Target, a putative enzyme related to lactoylglutathione lyase from Microbacteriaceae (possibly one domain of it): MFSSTTAVPSFSVDDLDAAKSFYGETLGLKVELTEMGTLTLHFGGGGEGFVYPKPDHVPATFTVLNFVVDDVEAAVDDLNARGVTTKIYGDDVSGMQTDEKGIVRGDDGAGFIAWFRDPAGNVLAVLSAS
Starting design, a nanobody numbered sequentially along its chain: QVQLQESGGGLVQSGGSLRLSCAASRNLFDALSMGWYRQAPGNQRELVASILPFDITNYVDSVKGRFTISRDIAENTVYLQMNSLNPEDTAVYYCKGDYDEGTEIVAYWGKGTQVTVSS

The predicted pose of the binder on its target:
Amino acid sequence: MFSSTTAVPSFSVDDLDAAKSFYGETLGLKVELTEMGTLTLHFGGGGEGFVYPKPDHVPATFTVLNFVVDDVEAAVDDLNARGVTTKIYGDDVSGMQTDEKGIVRGDDGAGFIAWFRDPAGNVLAVLSAS
Amino acid sequence: QVQLQESGGGLVQSGGSLRLSCAASRNLFDALSMGWYRQAPGNQRELVASILPFDITNYVDSVKGRFTISRDIAENTVYLQMNSLNPEDTAVYYCKGDYDEGTEIVAYWGKGTQVTVSS
């Protein structure tokens, strides 16, 4: 039924201006404020996401966006340089073998995934394309 | 809010195998980690194996190559396949789930299942 339909993911935040700055300036996405008072996020590859303000926002208990990258360590270094903390999970999670930057590494020692939060507390990730 | 139920323990001879199961009342995709711990009499509870997102697994050195953690999303169950068992593996085995509840990470534990390895 929907195999040829474009789908657009959406999620809420509690402070739209903070979200606009984070996704636009910090993450470097093309971000537009709509006349309806929502944000449109433009992803690489042509996809879009909608972000809407919700005064009673409760962060999801799961990752809402995964940014697939070629080099997780480089992405984490860029995030940290821009003031984003990527070590949000550690010893309080069984077997969470994150390094000091919050990177979980694969068997070959390459960075596989790291998690971070937006200003609303939503969980995001960078993960290896390979 | 999360209930974990272990099963599959029992008495087995040295060199034998057992498969432990941990049925979760909450979706396994919600967990940051599912793990197996064990506690022998007089010892502290120790992490044996864990499984993280994208099936990243970790094992304590003493069980590497003998134990395999896995999960079945459709059955909402985590498994520990234990091969080449020896008497030192005798312990109560506990399932643990670590969940991000938004404001904190919360651990849930099963009640445990006894594994006894006779020589």

The structures and binding outcomes described here were all estimated by computation from predicted interfaces; none has been measured.

### Candidate 1: S33I

The first mutation fell in CDR1. In the starting design, S33 sat against the target's S94, and its side chain formed a hydrogen bond to the backbone of that residue. Isoleucine is larger and purely hydrophobic.

The candidate was expected to be a much weaker binder, so the starting design remained the running best. The model gave no trustworthy placement for I33. A likely reason is that isoleucine cannot make serine's hydrogen bond and needs more room beside S94.

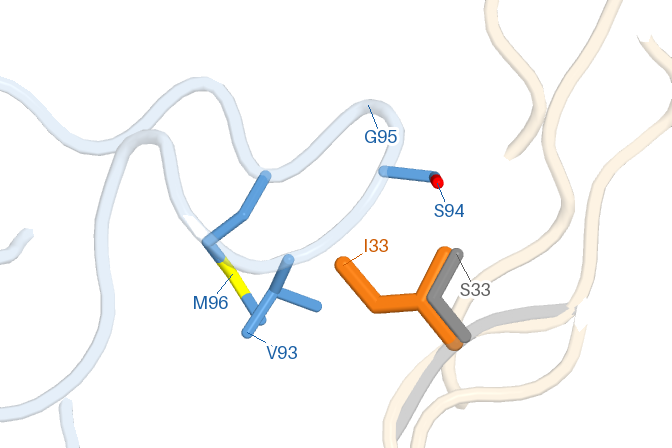
Close-up of S33I laid onto the earlier design's pose, with the old side chain in gray, the new one in orange and the target's V93, S94, G95 and M96 in blue. Throughout, dashed lines are the polar contacts of just the one model drawn; the description keeps to bonds found in a majority of the models.

### Candidate 2: L32F

Next door in CDR1, L32 rested against the target's Y89 and V93, a hydrophobic contact. L32F kept the hydrophobic character but replaced a branched chain with a larger, flat aromatic ring.

This mutation, tested alone, was expected to hurt binding badly, and the starting design was kept. F32 had no reliable position in the model. Since both residues are hydrophobic, the difference in size and shape is the more likely cause.

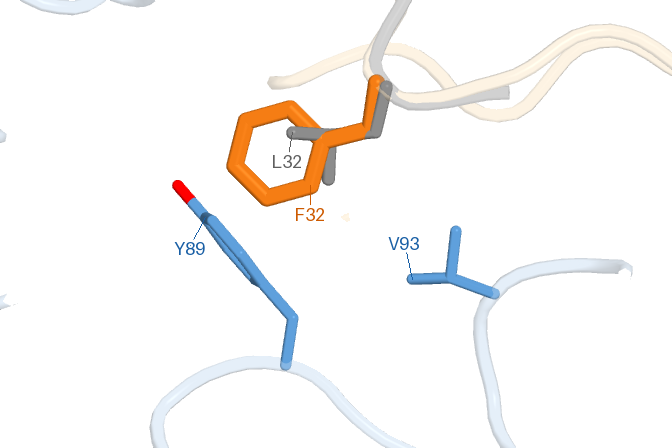
Close-up of L32F laid onto the earlier design's pose, with the target's Y89 and V93.

### Candidate 3: L52V/I105H

Two mutations were made together. In CDR2, L52 touched the target's G95 and M96, and L52V shortened it slightly. In CDR3, I105 lay against Y89 and V93 of the target, and I105H put a polar ring there.

The pair was expected to make a much weaker binder, leaving the starting design in place. Neither new residue was placed with confidence. Histidine's polarity suits a hydrophobic contact poorly, which may have contributed, but the two effects cannot be separated.

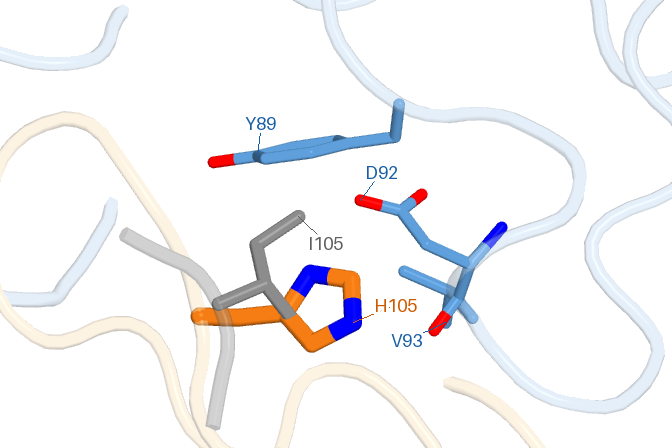
Close-up of I105H laid onto the earlier design's pose, with the target's Y89, D92 and V93.

### Candidate 4: L32P/F54T

L32 was changed again, this time to proline, together with F54 in CDR2. F54 was an aromatic residue resting on the target's I113 and L127, and threonine is smaller and more polar.

Again the candidate was expected to be far weaker, and the starting design stood. The model settled on no dependable position for P32 or T54. Both mutations cut back hydrophobic side chains that had touched hydrophobic target residues, a plausible reason for the loss, though not one that divides the blame.

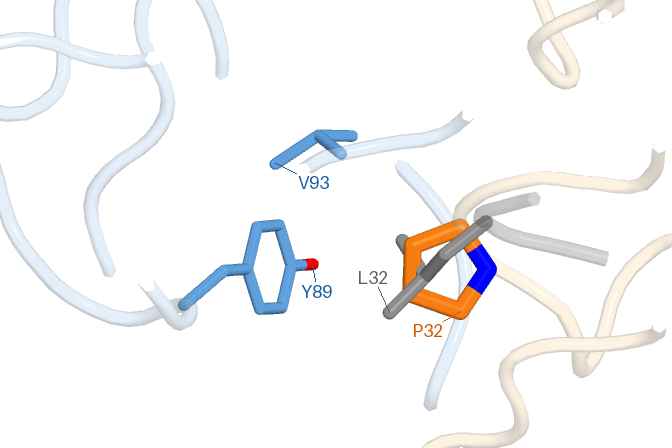
Close-up of L32P, with the target's Y89 and V93.

### Candidate 5: L32F/D100Y

This candidate paired L32F with a mutation in CDR3. D100 made a hydrogen bond to the target's Y89 and a salt bridge with its R117. Tyrosine gives up the negative charge for a large aromatic ring.

The pair was expected to bind much more weakly than the running best, still the starting design. Neither F32 nor Y100 could be placed reliably. L32F had already looked harmful alone, so this result says little about D100Y.

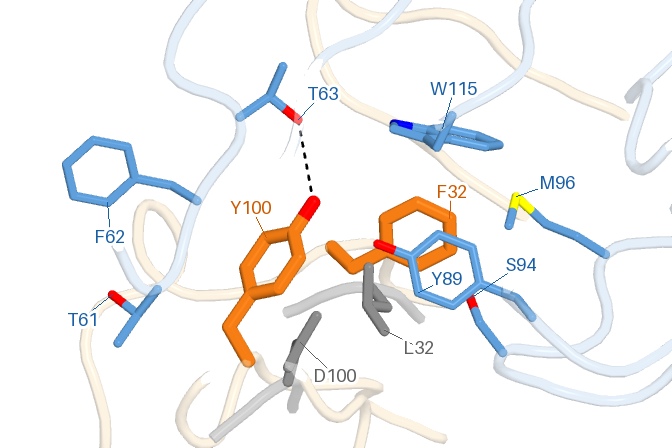
Close-up of L32F/D100Y, with the target's T61, F62, T63, Y89, S94, M96 and W115.

### Candidate 6: D30Y

D30, also in CDR1, had no steady contact with the target. D30Y replaced a small charged side chain with a large aromatic one.

Binding was expected to be about the same, so the mutation was not carried forward. Y30 found no steady partner either, although D100 elsewhere in the binder gained a contact with the target's T61. A position that touches nothing before or after the change probably has little direct influence.

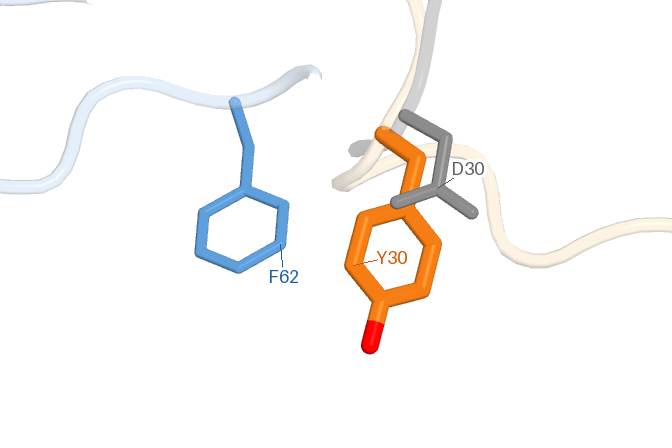
Close-up of D30Y, with the target's F62.

### Candidate 7: P53Y/D98H

In CDR2, P53 rested on the target's W115. In CDR3, D98 touched V93 and bonded to S94 twice over, its side chain reaching both the backbone and the side chain of that residue. The mutations placed tyrosine at 53 and histidine at 98.

Together they were expected to hurt binding severely, and the starting design was retained. The model had no confident position for either newcomer. Histidine lacks aspartate's negative charge, which may matter beside S94, but P53Y could equally be responsible.

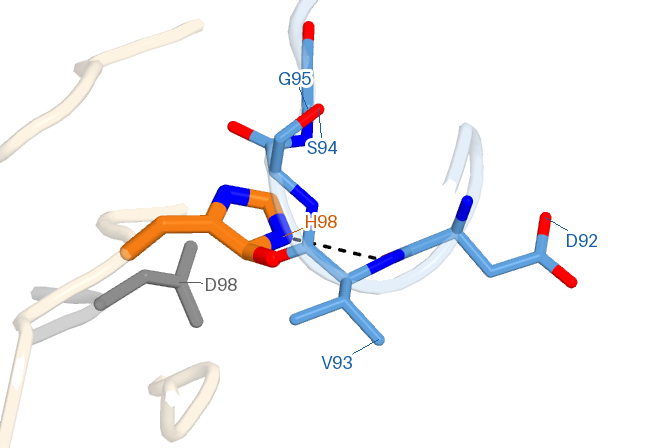
Close-up of D98H, with the target's D92, V93, S94 and G95.

### Candidate 8: S33D/D98N

Both mutations faced the target's S94. S33 bonded to its backbone, while D98 bonded to its backbone and side chain and also touched V93. S33D added a negative charge, and D98N removed one while keeping a similar size.

The candidate was expected to be a much weaker binder, so nothing changed in the running best. D33 and N98 were both left without a reliable placement. The likely lesson is that the arrangement around S94 is sensitive to charge, even when polarity is preserved.

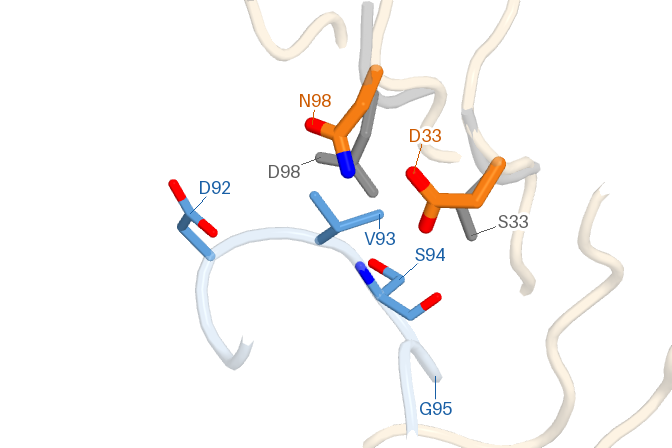
Close-up of S33D/D98N laid onto the earlier design's pose, with the target's D92, V93, S94 and G95.

### Candidate 9: D98M/I105L

D98, with its bonds to S94 and its contact with V93, was changed to methionine, a hydrophobic residue. I105, which touched Y89 and V93, became leucine, a close relative of the same size.

This pair too was expected to hurt binding greatly, and the starting design was kept. Neither residue settled into a trusted position. D98M is the more drastic change, because methionine can replace neither the charge nor the hydrogen bonds of aspartate, but the pair leaves the role of I105L open.

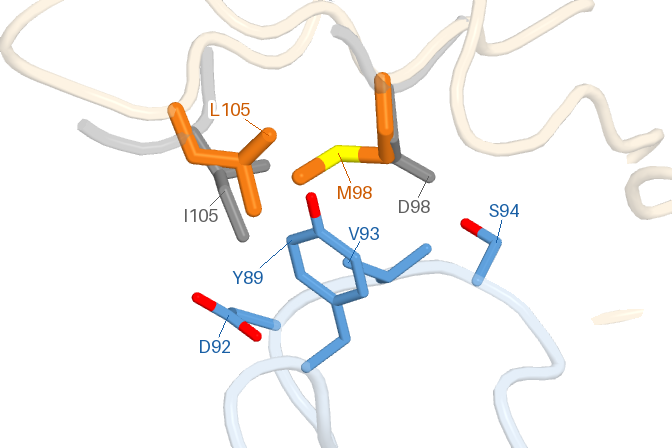
Close-up of D98M/I105L laid onto the earlier design's pose, with the target's Y89, D92, V93 and S94.

### Candidate 10: L32F/I105L

L32 and I105 both leaned on the target's Y89 and V93. Here each was exchanged for another hydrophobic residue, phenylalanine at 32 and leucine at 105.

The candidate was expected to be far weaker than the starting design, which stayed the running best. Once more there was no dependable placement for either. L32F alone had given the same result and may be enough to explain it, so I105L remains untested in its own right.

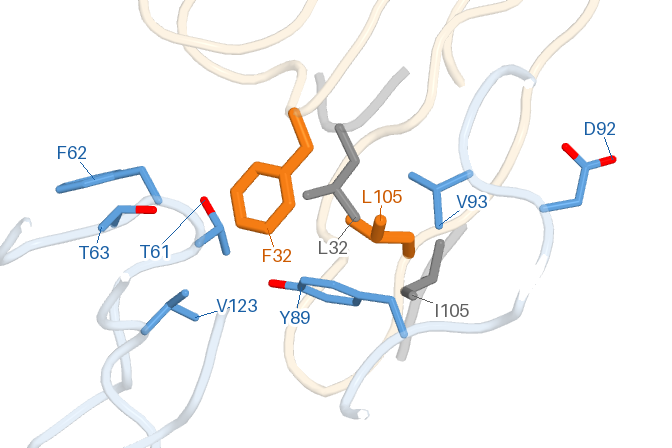
Close-up of L32F/I105L, with the target's T61, F62, T63, Y89, D92, V93 and V123.

### Candidate 11: D100Y

D100Y now appeared without a partner. The old aspartate held a hydrogen bond to the target's Y89 and a salt bridge with R117, and tyrosine would forfeit the charge.

The candidate was expected to be a stronger binder, and D100Y was carried forward in the new running best. Y100 rested against the target's T61. L32 gained a contact with M96, and K96 exchanged its bond to S94 for one to the backbone of D92, while N58 lost its bond to G95. Tyrosine's larger surface probably made up for the lost charge pairing. The result also suggests that L32F was the damaging half of L32F/D100Y.

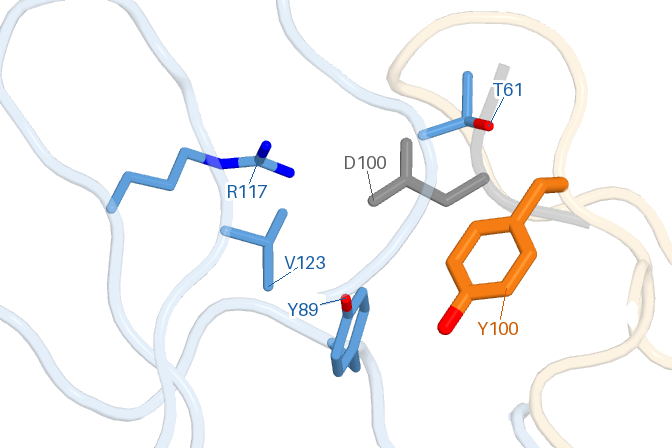
Close-up of D100Y, with the target's T61, Y89, R117 and V123.

### Candidate 12: L32G/Y100Q

In the new running best, L32 touched Y89, V93, M96 and W115 of the target, and Y100 lay on T61. L32G removed the side chain altogether, and Y100Q replaced the aromatic ring with a smaller polar chain.

The pair was expected to hurt binding badly, so the design carrying D100Y was kept. Neither G32 nor Q100 had a trustworthy position. Both mutations gave up contact surface, a likely cause, though their shares cannot be told apart.

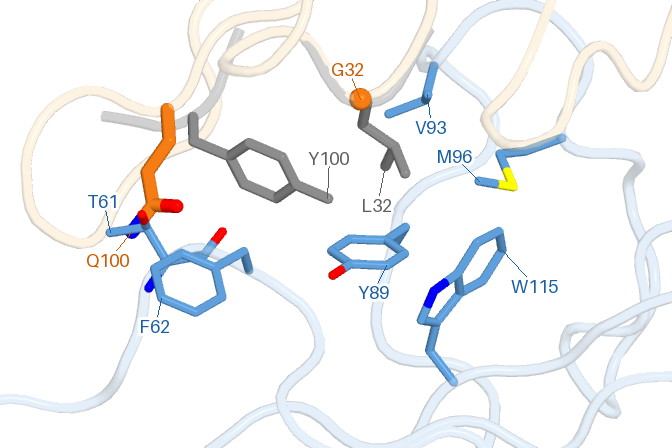
Close-up of L32G/Y100Q laid onto the earlier design's pose, with the target's T61, F62, Y89, V93, M96 and W115.

### Candidate 13: T57R/G102N

In CDR2, T57 made only slight contact with the target's D107. In CDR3, G102 was only just within reach of T61. The mutations introduced a long, positively charged arginine and a polar asparagine.

This candidate was expected to be a much stronger binder, and both mutations joined D100Y in the running best. R57 formed a salt bridge with the target's D108 and a backbone-to-backbone hydrogen bond with D107, while N102 still made only slight contact with T61. Nearby CDR2 contacts also shifted, with L52 reaching W115. Opposite charges make R57 the likelier source of the gain, but the mutations were not separated.

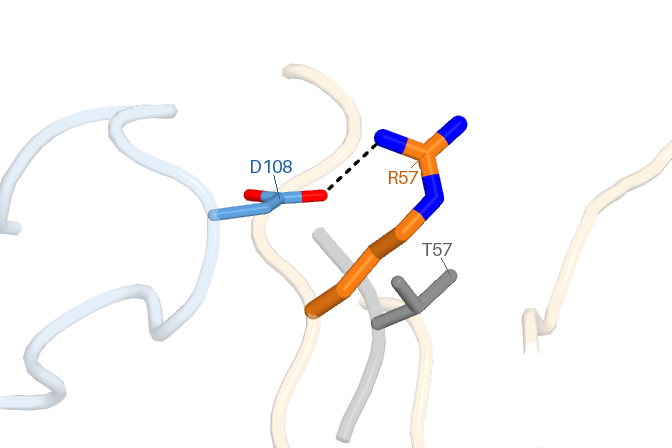
Close-up of T57R, with the target's D108.

### Candidate 14: R57N/Y59P

R57 now held its salt bridge with D108 and its backbone bond with D107. Two residues along, the backbone of Y59 also bonded to D107. Asparagine is shorter and uncharged, and proline restricts the backbone.

The candidate was expected to be far weaker, and the running best was unchanged. No reliable position emerged for N57 or P59. Losing the positive charge and disturbing the backbone are both plausible causes, and nothing here separates them.

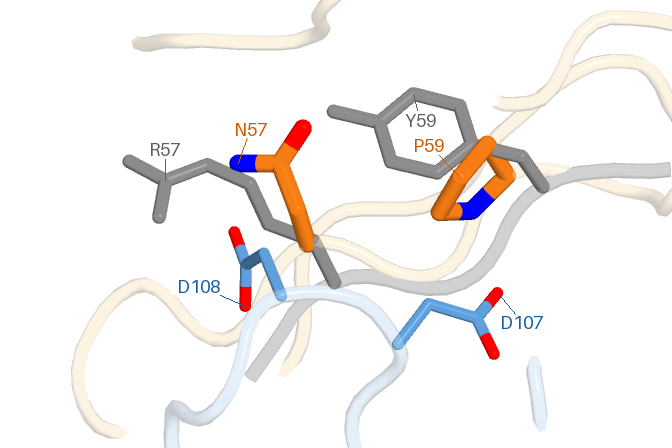
Close-up of R57N/Y59P laid onto the earlier design's pose, with the target's D107 and D108.

### Candidate 15: R57T/D98N

R57T restored the original threonine, giving up the arginine that paired with D108. D98N again removed the charge from the residue that bonded to S94 and touched V93.

Together they were expected to hurt binding severely, so R57 and D98 both stayed. The model placed neither T57 nor N98 with confidence. Each mutation erased a charge from a residue with polar contacts, which probably mattered, in unknown proportion.

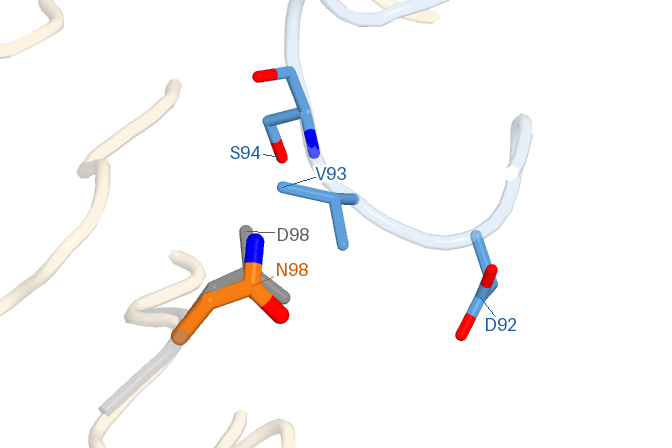
Close-up of D98N laid onto the earlier design's pose, with the target's D92, V93 and S94.

### Candidate 16: N58T/N102P

In the running best, the side chain of N58 bonded to the backbone of the target's R105, and N102 made slight contact with T61. Threonine is smaller than asparagine, and proline is more rigid and less polar.

The candidate was expected to be a stronger binder, and both mutations were carried forward. T58 made only light contact with G95, V104, R105 and D107, and P102 with P59 and T61. The framework residue L47 gained a contact with S94. With a hydrogen bond lost and little gained, the contacts do not clearly explain the improvement.

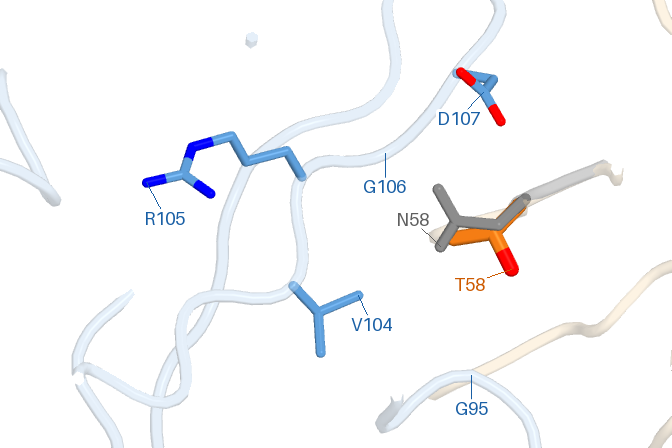
Close-up of N58T, with the target's G95, V104, R105, G106 and D107.

### The overall best

Candidate 16 finished as the best design. It carried T57R, N58T, D100Y and G102P relative to the start, and was expected to be a much stronger binder than the starting design.

Final design: QVQLQESGGGLVQSGGSLRLSCAASRNLFDALSMGWYRQAPGNQRELVASILPFDIRTYVDSVKGRFTISRDIAENTVYLQMNSLNPEDTAVYYCKGDYYEPTEIVAYWGKGTQVTVSS

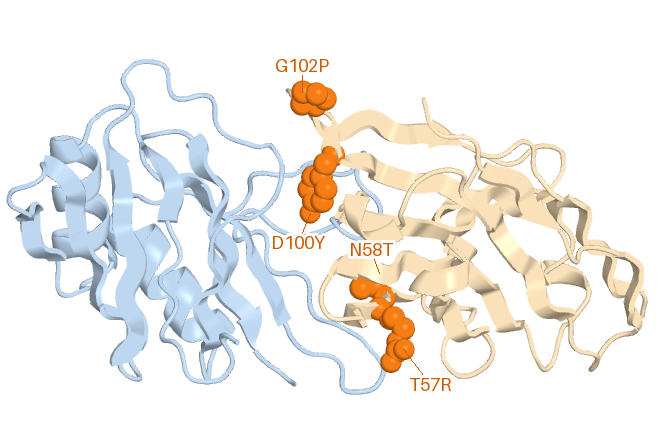
The whole final complex, with the target in pale blue, the binder in pale orange and the side chains that differ from the start as orange spheres.

### What this target wants from a binder

The predictions favor a hydrophobic CDR1 contact at position 32, where leucine met the target's Y89, V93, M96 and W115. Phenylalanine looked harmful there by itself, and proline and glycine fared no better in pairs. Beside it, the small, hydrogen-bonding S33 suits S94, and isoleucine alone was expected to hurt.

D98 is best left as aspartate. Histidine, asparagine and methionine all accompanied large predicted losses, though always with a second mutation. Similar caution applies to L52, P53, F54 and I105, which supply mostly hydrophobic contacts and were changed only in pairs.

At position 100, a large aromatic side chain is favored: tyrosine helped alone and ended against T61 and F62. Near the acidic D107 and D108, a positive charge at position 57 looks useful, although arginine arrived with G102N, and its salt bridge with D108 was not among the final design's contacts. There, R57 kept its backbone bond with D107, and K64 formed a salt bridge with that residue. Threonine at 58 and proline at 102 are favored only as a pair.

The changes to avoid are therefore extra bulk at 32 or 33, loss of charge at 98, and proline at 59, the last a tentative warning because it was tried only alongside R57N.